# Reshaping a minibinder against a DUF3168 domain protein

The starting design was a 72-residue minibinder set against the strands and a neighbouring loop of a DUF3168 domain-containing protein from Bacilli.

Target sequence: MQITRKQLIDLIKTAGFPVYRDLAPTDAVYPYVRYQFVDETMKRSSNGVAKYFPQYQISLFTKGVETDMYKITDILNKNKIPHSQIDGIPGSENDELVTHFFIYVRCIR

Starting binder: RNLADEVAYVEAEVVRRDGSAPRPVFLLERREADRLAARAGADFDPFAELLARGRATIDLPGLTLNFRRLRR

Backbone model:
């Protein structure tokens, strides 16, 4: 299924986490989502019509585990929106584990 | 103070020790890099290291993060 950036972000918001574009505030409360533009591909048909497909990184920062990220990917899967595999990169803040889970979603514009 | 030297993002490549693909490249900001360095027990700032040496690497259990390419 093809989805715009706005439709994608509106869907992700239904998971109930705060969502920020590019940078979250320094006082953001975990868990929160951050998204950012990565790249954009173009496909041109034989009749010269170009279609543009921007890709976004969808990031969840949480003190919890991968089931927090499933709340996002379950919504995407229910709506038949393709996404990359989930990756999780552990970090530490104030001696507490903070994990960055991320996926990529290709949109249309 | 030179605010133009503040870097918003860096690219990091995830390389898993089992050699598996894919090797995702993701964008992260200074706060994220600090968390990763703290998890690794590293005493260096990955952004400063990248600026000074042109590369920076953090080793985590089961994977290596190759920091590259600064973005503003």
């Amino acid at each position: 299924m093809q989805i715009t950036r706005k439709q994608l972000i509106d869907l992700i918001k239904t998971a109930g986490f705060p969502v920020y574009r590019d940078l979250a505030p320094t006082d953001a409360v975990y868990p929160y989502v951050r998204y950012q533009f990565v790249d954009e591909t173009m496909k041109r048909s034989s009749n010269g019509v170009a279609k543009y497909f921007p890709q976004y990184q969808i990031s969840l920062f949480t003190k919890g585990v991968e089931t927090d990220m499933y709340k996002i990917t379950d919504i995407l899967n229910k709506n038949k929106i393709p996404h990359s595999q989930i990756d999780g990169i552990p970090g530490s803040e104030n001696d507490e584990l903070v994990t960055h889970f991320f996926i990529y979603v290709r949109c249309i514009r | 103070r030179n605010l133009a030297d503040e870097v918003a993002y860096v690219e990091a490549e995830v390389v898993r020790r089992d050699g598996s693909a894919p090797r995702p490249v993701f964008l992260l900001e200074r706060r994220e890099a600090d968390r990763l360095a703290a998890r690794a027990g590293a005493d260096f700032d990955p952004f400063a290291e990248l600026l000074a040496r042109g590369r920076a690497t953090i080793d985590l259990p089961g994977l290596t993060l190759n920091f590259r390419r600064l973005r503003r």

All structures and outcomes here are model predictions, and none was checked by experiment.

The binder's second strand made backbone hydrogen bonds from V25 to target Y104 and from L27 to target R34 and Q57, while P24 and F26 rested against target F102. On the first helix, R31 formed a salt bridge with target E93, E32 paired with target R34, and R35 reached target Y30, S92 and E93.

Each step made swaps in the template, meaning the best design so far. Residues belong to the binder unless marked as the target's.

## Step 1: P24Y + L63Y

Predicted affinity rose with P24Y + L63Y, and the pair entered the template. On the second strand, Y24 kept proline's contact with target F102 and added a backbone hydrogen bond to target Y104. On the fourth, L63 had only grazed target I89, whereas Y63 lay against target I89 and P90. Tyrosine supplies the backbone NH that proline lacks and a broader surface than leucine, so either swap may have helped.

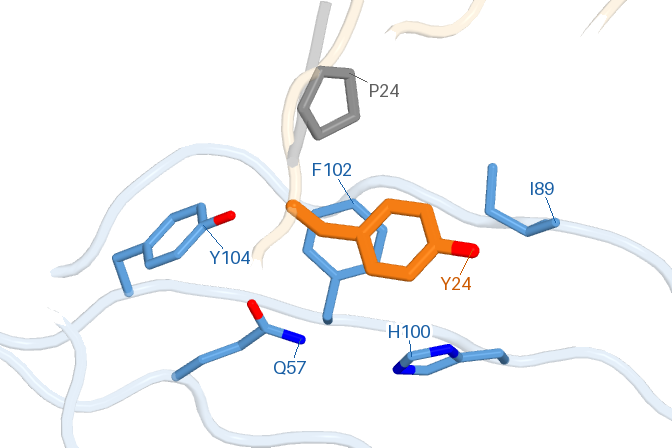
P24Y near target F102 and Y104, with the old binder laid onto the new pose; the old side chain is gray, the new one orange and target residues blue. The close-ups each come from a single predicted structure, whose polar contacts are dashed; the discussion ignores those that don't recur across predictions.

## Step 2: E32I + Y63F

E32I + Y63F was predicted to be strongly deleterious. E32 had paired with target R34 and touched target F61, and Y63 had covered target I89 and P90, but the variant could not be placed reliably. Isoleucine cannot form a salt bridge, a plausible cost, although removing the hydroxyl at 63 may also have mattered.

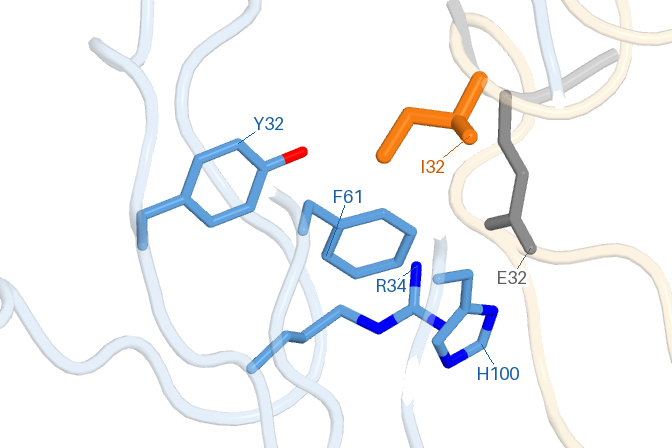
E32I laid onto the template's pose, near target R34, F61 and H100.

## Step 3: N2Y + R35Y

With N2Y + R35Y, predicted affinity fell sharply. N2, in a loop, had no steady partner, while R35 had hydrogen-bonded to target Y30 and S92 and lain against target F61, E93 and V98. No dependable complex emerged. Replacing that long, flexible arginine with a rigid ring seems the likelier cause.

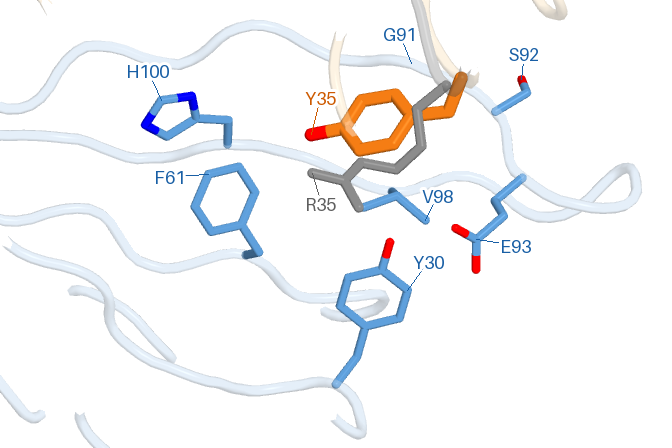
R35Y among target Y30, F61, S92, E93 and V98.

## Step 4: R31K

R31K alone caused a large fall in predicted affinity. R31 had hydrogen-bonded to target Y30 and the backbone of target T26 and A28, besides pairing with target E93. With lysine, the binder's position became uncertain. Both residues are positive, so the site probably depends on arginine's flat guanidinium group, which donates hydrogen bonds in several directions.

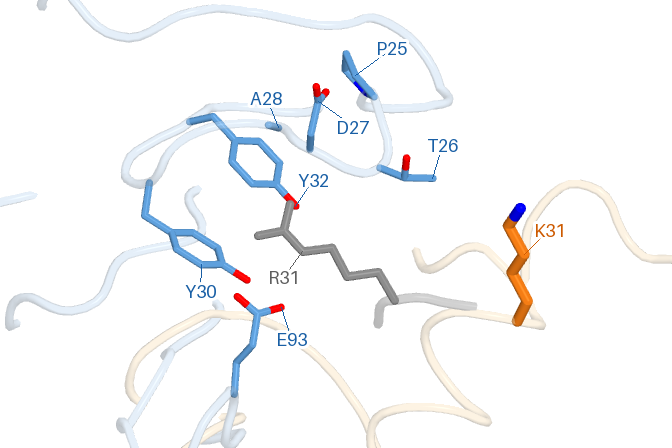
R31K laid onto the template's pose, near target T26, A28, Y30 and E93.

## Step 5: R31K + E32Q

R31K + E32Q was predicted to be deleterious. K31 lost arginine's network and merely brushed target P25 and T26. Q32 gave up the salt bridge to target R34, but stayed against target F61 and hydrogen-bonded to target H100. The loss was smaller than with R31K alone, suggesting that glutamine partly compensated in this setting.

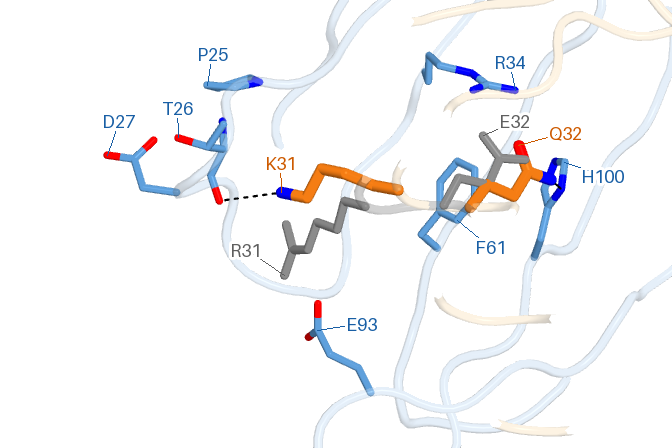
R31K + E32Q with target P25, T26, R34, F61, E93 and H100.

## Step 6: Y24L + A38S

Predicted affinity fell with Y24L + A38S. Y24 had contacted target F102 and Y104, and A38, on the first helix, had sat against target S92. The variant gave no trustworthy arrangement to inspect. Losing the aromatic ring could be responsible, as could serine's weaker preference for helices.

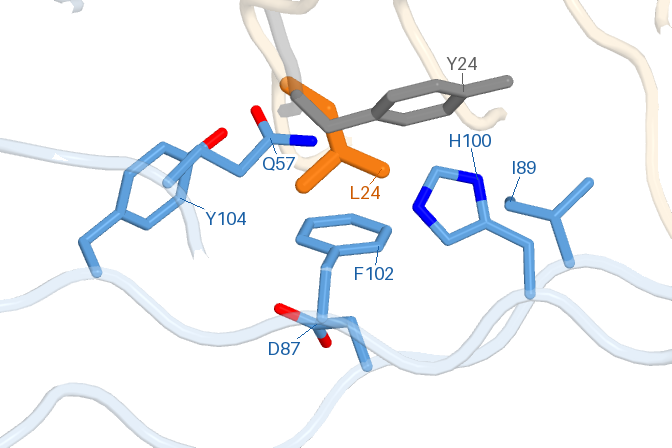
Y24L laid onto the template's pose, near target D87, F102 and Y104.

## Step 7: V25S + F26I

V25S + F26I lowered predicted affinity steeply. V25 had made a backbone hydrogen bond to target Y104, while F26 only skimmed target R34, Q36 and Q57 in this template. The new binding geometry was unresolved. Serine can make the same backbone bond but favors strands less than valine, so a less stable second strand is one possible cause, and the missing ring another.

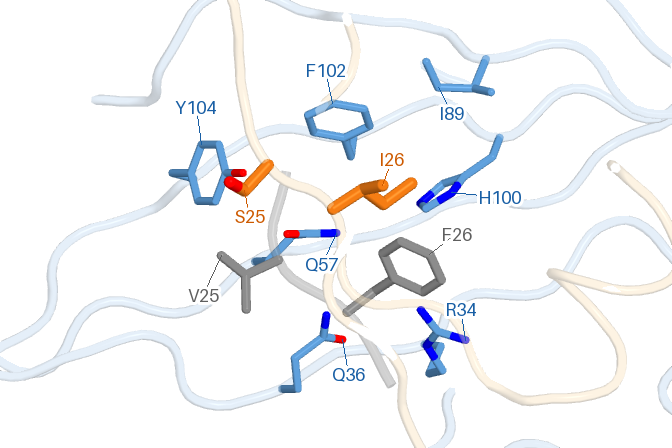
V25S + F26I laid onto the template's pose, near target Q36, Q57, F102 and Y104.

## Step 8: F26E

On its own, F26E was predicted to be highly deleterious. The variant had no reliable placement, and phenylalanine's light contacts with target R34, Q36 and Q57 hardly explain so large a loss. Perhaps a charge in the middle of this strand is too costly to shield from water.

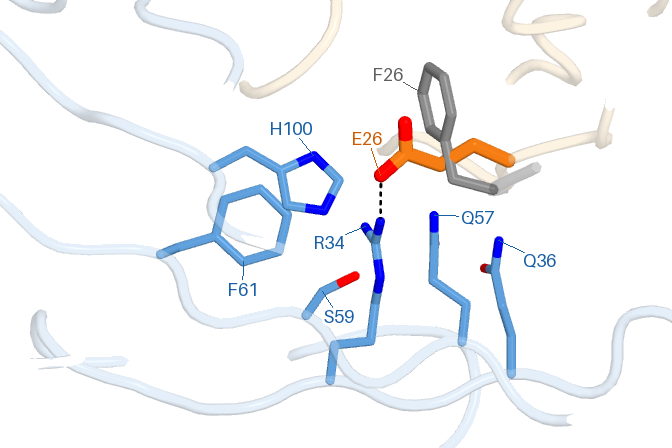
F26E beside target R34, Q36, Q57 and H100.

## Step 9: Y9W

Y9W was predicted to be beneficial and was carried forward. On the first strand, tyrosine's faint contacts with target D22 and F37 became similarly faint ones with target Q36, F37 and V38, which explains little. The larger ring may have adjusted how the binder sat: R35 regained a salt bridge to target E93, L36 met target I89 and R39 met target L97, although E29 and R31 lost some contacts with the target's loop.

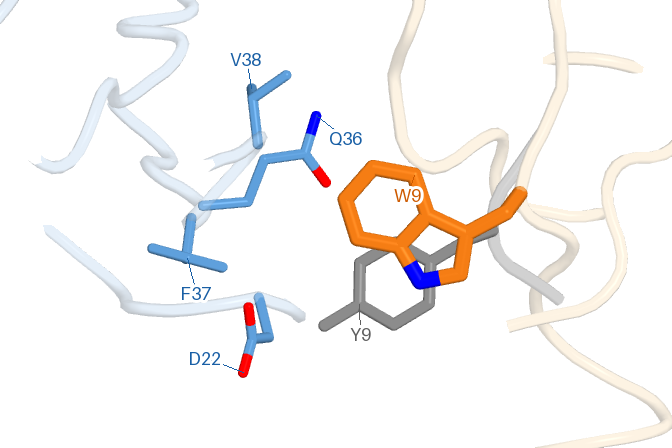
Y9W near target D22, Q36, F37 and V38.

## Step 10: E32D + F47L

Predicted affinity rose substantially with E32D + F47L, giving a new template. In the previous one, E32 had engaged target H100, whereas the shorter D32 formed a salt bridge with target R34. Next door, R31 recovered its hydrogen bond to the backbone of target A28 and its packing against target Y30.

Position 47, on the second helix, had no steady target contact before or after. Aspartate may position the charge better, but an effect of L47 on the fold cannot be excluded.

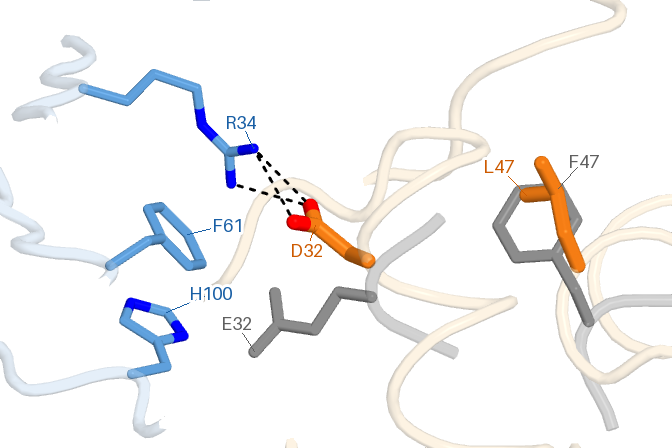
E32D + F47L, shown with target R34, F61 and H100.

## Step 11: Y24H + D32L

Y24H + D32L brought a steep drop in predicted affinity. Y24 by now lay against target D87, F102 and Y104. Histidine kept those neighbours, though the hydrogen bond moved from target D87 to target Y104. L32 lost the salt bridge and scarcely reached target R34, and F26 and L27 also lost packing. The nonpolar residue at 32 looks the more damaging swap.

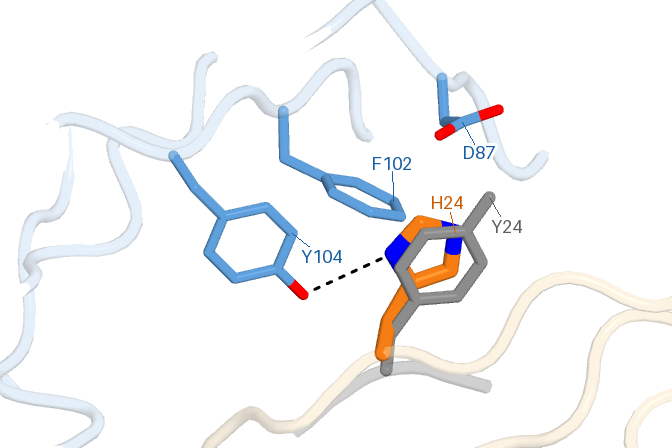
Y24H with target D87, F102 and Y104.

## Step 12: Y24A + E29W

The pair Y24A + E29W was predicted to be severely deleterious. Alanine removed the ring that had covered target F102 and Y104. E29, on the second strand, had touched target L23, bonded to the backbone of target A24 and paired with target R34, a role that bulky, neutral tryptophan is unlikely to fill. No convincing complex was found, and either swap could account for that.

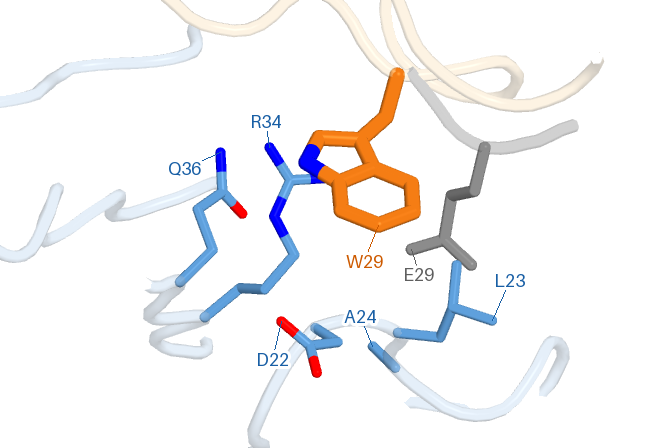
E29W among target D22, L23, A24, R34 and Q36.

## Step 13: L51R

Predicted affinity fell heavily with L51R. This second-helix leucine had no steady target contact, yet the variant could not be seated with confidence. Interface contacts offer no explanation; arginine may have disturbed the binder's own hydrophobic packing.

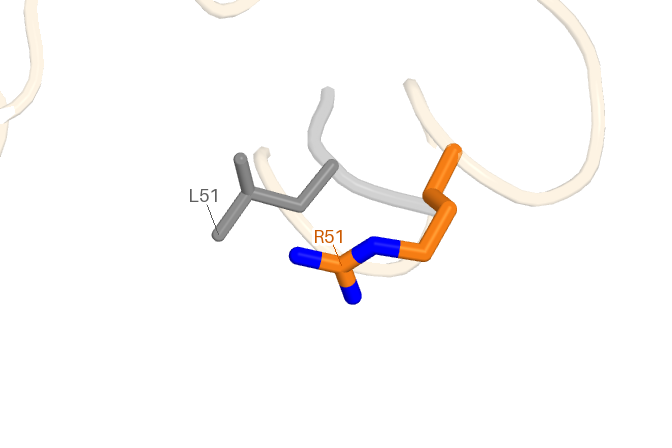
L51R laid onto the template's pose, with no target residue close enough to draw.

## Step 14: V14M + L60F

For V14M + L60F, the predicted effect was strongly deleterious. V14 on the first strand and L60 on the third had both grazed target I89, with L60 also near target P90. Enlarging them left the binding mode uncertain, possibly through crowding. A light contact need not mean there is room to fill.

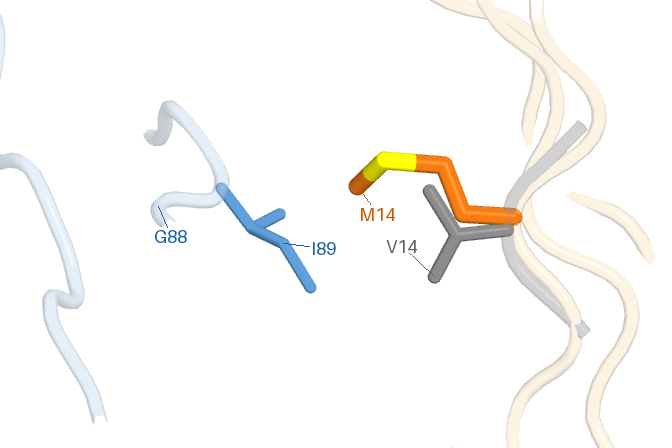
V14M laid onto the template's pose, beside target G88 and I89.

## Step 15: Y24Q + E29K

A large fall in predicted affinity followed Y24Q + E29K. Glutamine removed the aromatic surface facing target F102 and Y104, and lysine reversed the charge that had paired with target R34. Repulsion is a reasonable guess, but the variant had no dependable placement and the swaps were not separated.

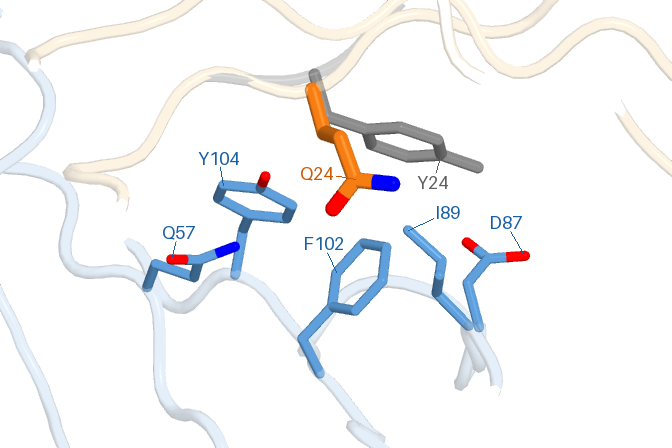
Y24Q laid onto the template's pose, near target D87, F102 and Y104.

## Step 16: Y24H + A56V

Y24H + A56V was predicted to be roughly neutral, and the template stayed unchanged. H24 lost tyrosine's contact with target D87, but still lay against target F102 and Y104 and hydrogen-bonded to the latter. Position 56, on the third strand, made no steady target contact as either residue. Histidine thus appears tolerable at 24, which points to D32L as the main problem in step 11.

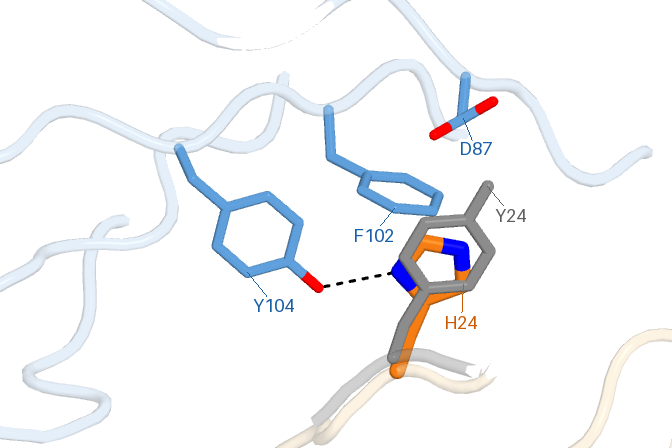
Y24H beside target D87, F102 and Y104.

## Step 17: R35Q + L60K

With R35Q + L60K, predicted affinity dropped far below the template's. R35 had hydrogen-bonded to target Y30, Y32 and S92 and rested against target F61 and V98, despite the nearby positive charge of target R34. Glutamine would ease that repulsion but has less reach, while K60 would bring a charge near the nonpolar target I89 and P90. Either could be at fault, as the modelled complex was too uncertain to interpret.

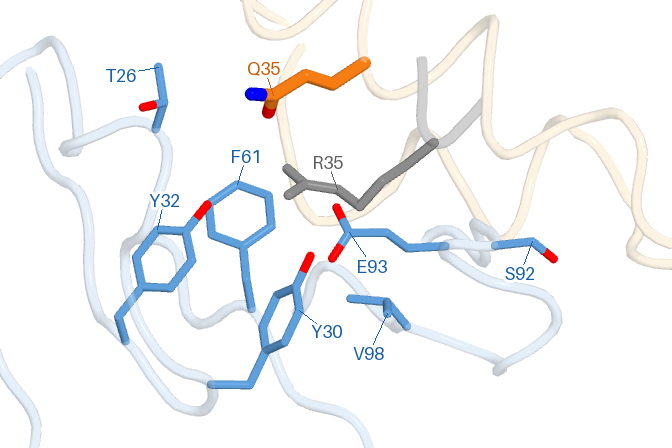
R35Q laid onto the template's pose, near target Y30, Y32, F61, S92 and V98.

## The final design

The best design was the template from step 10, carrying Y9W + P24Y + E32D + F47L + L63Y. Its predicted affinity was far above that of the start, and its interface was modelled with confidence.

Final binder: RNLADEVAWVEAEVVRRDGSAPRYVFLLERRDADRLAARAGADFDPLAELLARGRATIDLPGYTLNFRRLRR

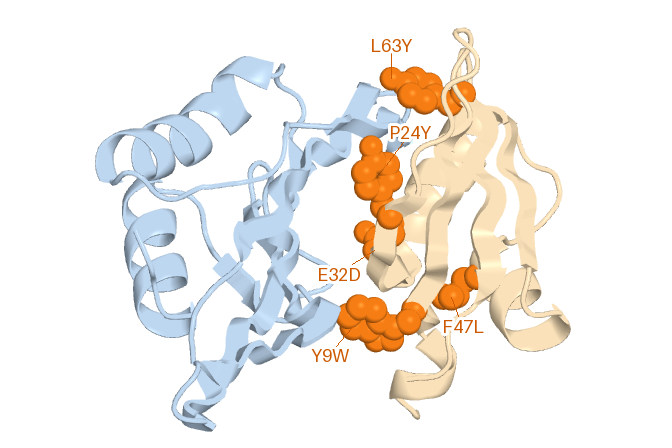
The final complex, with the target pale blue, the binder pale orange and side chains that differ from the start as orange spheres.

## What this target wants from a binder

The predictions favor an interface carried by the second strand and first helix. On the strand, they favor backbone hydrogen bonds from V25 and L27, an aromatic ring at 24 (tyrosine, with histidine apparently tolerated) against target F102 and Y104, and phenylalanine at 26. Around target R34, they favor acidic residues, with glutamate at 29 and aspartate at 32 in the best design. Arginines at 31 and 35 suit the polar patch around target Y30, S92 and E93. At the edges, tryptophan was preferred at 9, and tyrosine at 63 was part of a favorable pair.

The predictions argue against lysine at 31, glutamate at 26 and arginine at 51, even though the last lies away from the interface. Less certainly, because those swaps came in pairs, they also disfavor nonpolar residues at 32, replacing E29 or R35, removing the ring at 24, and adding bulk at 14 and 60.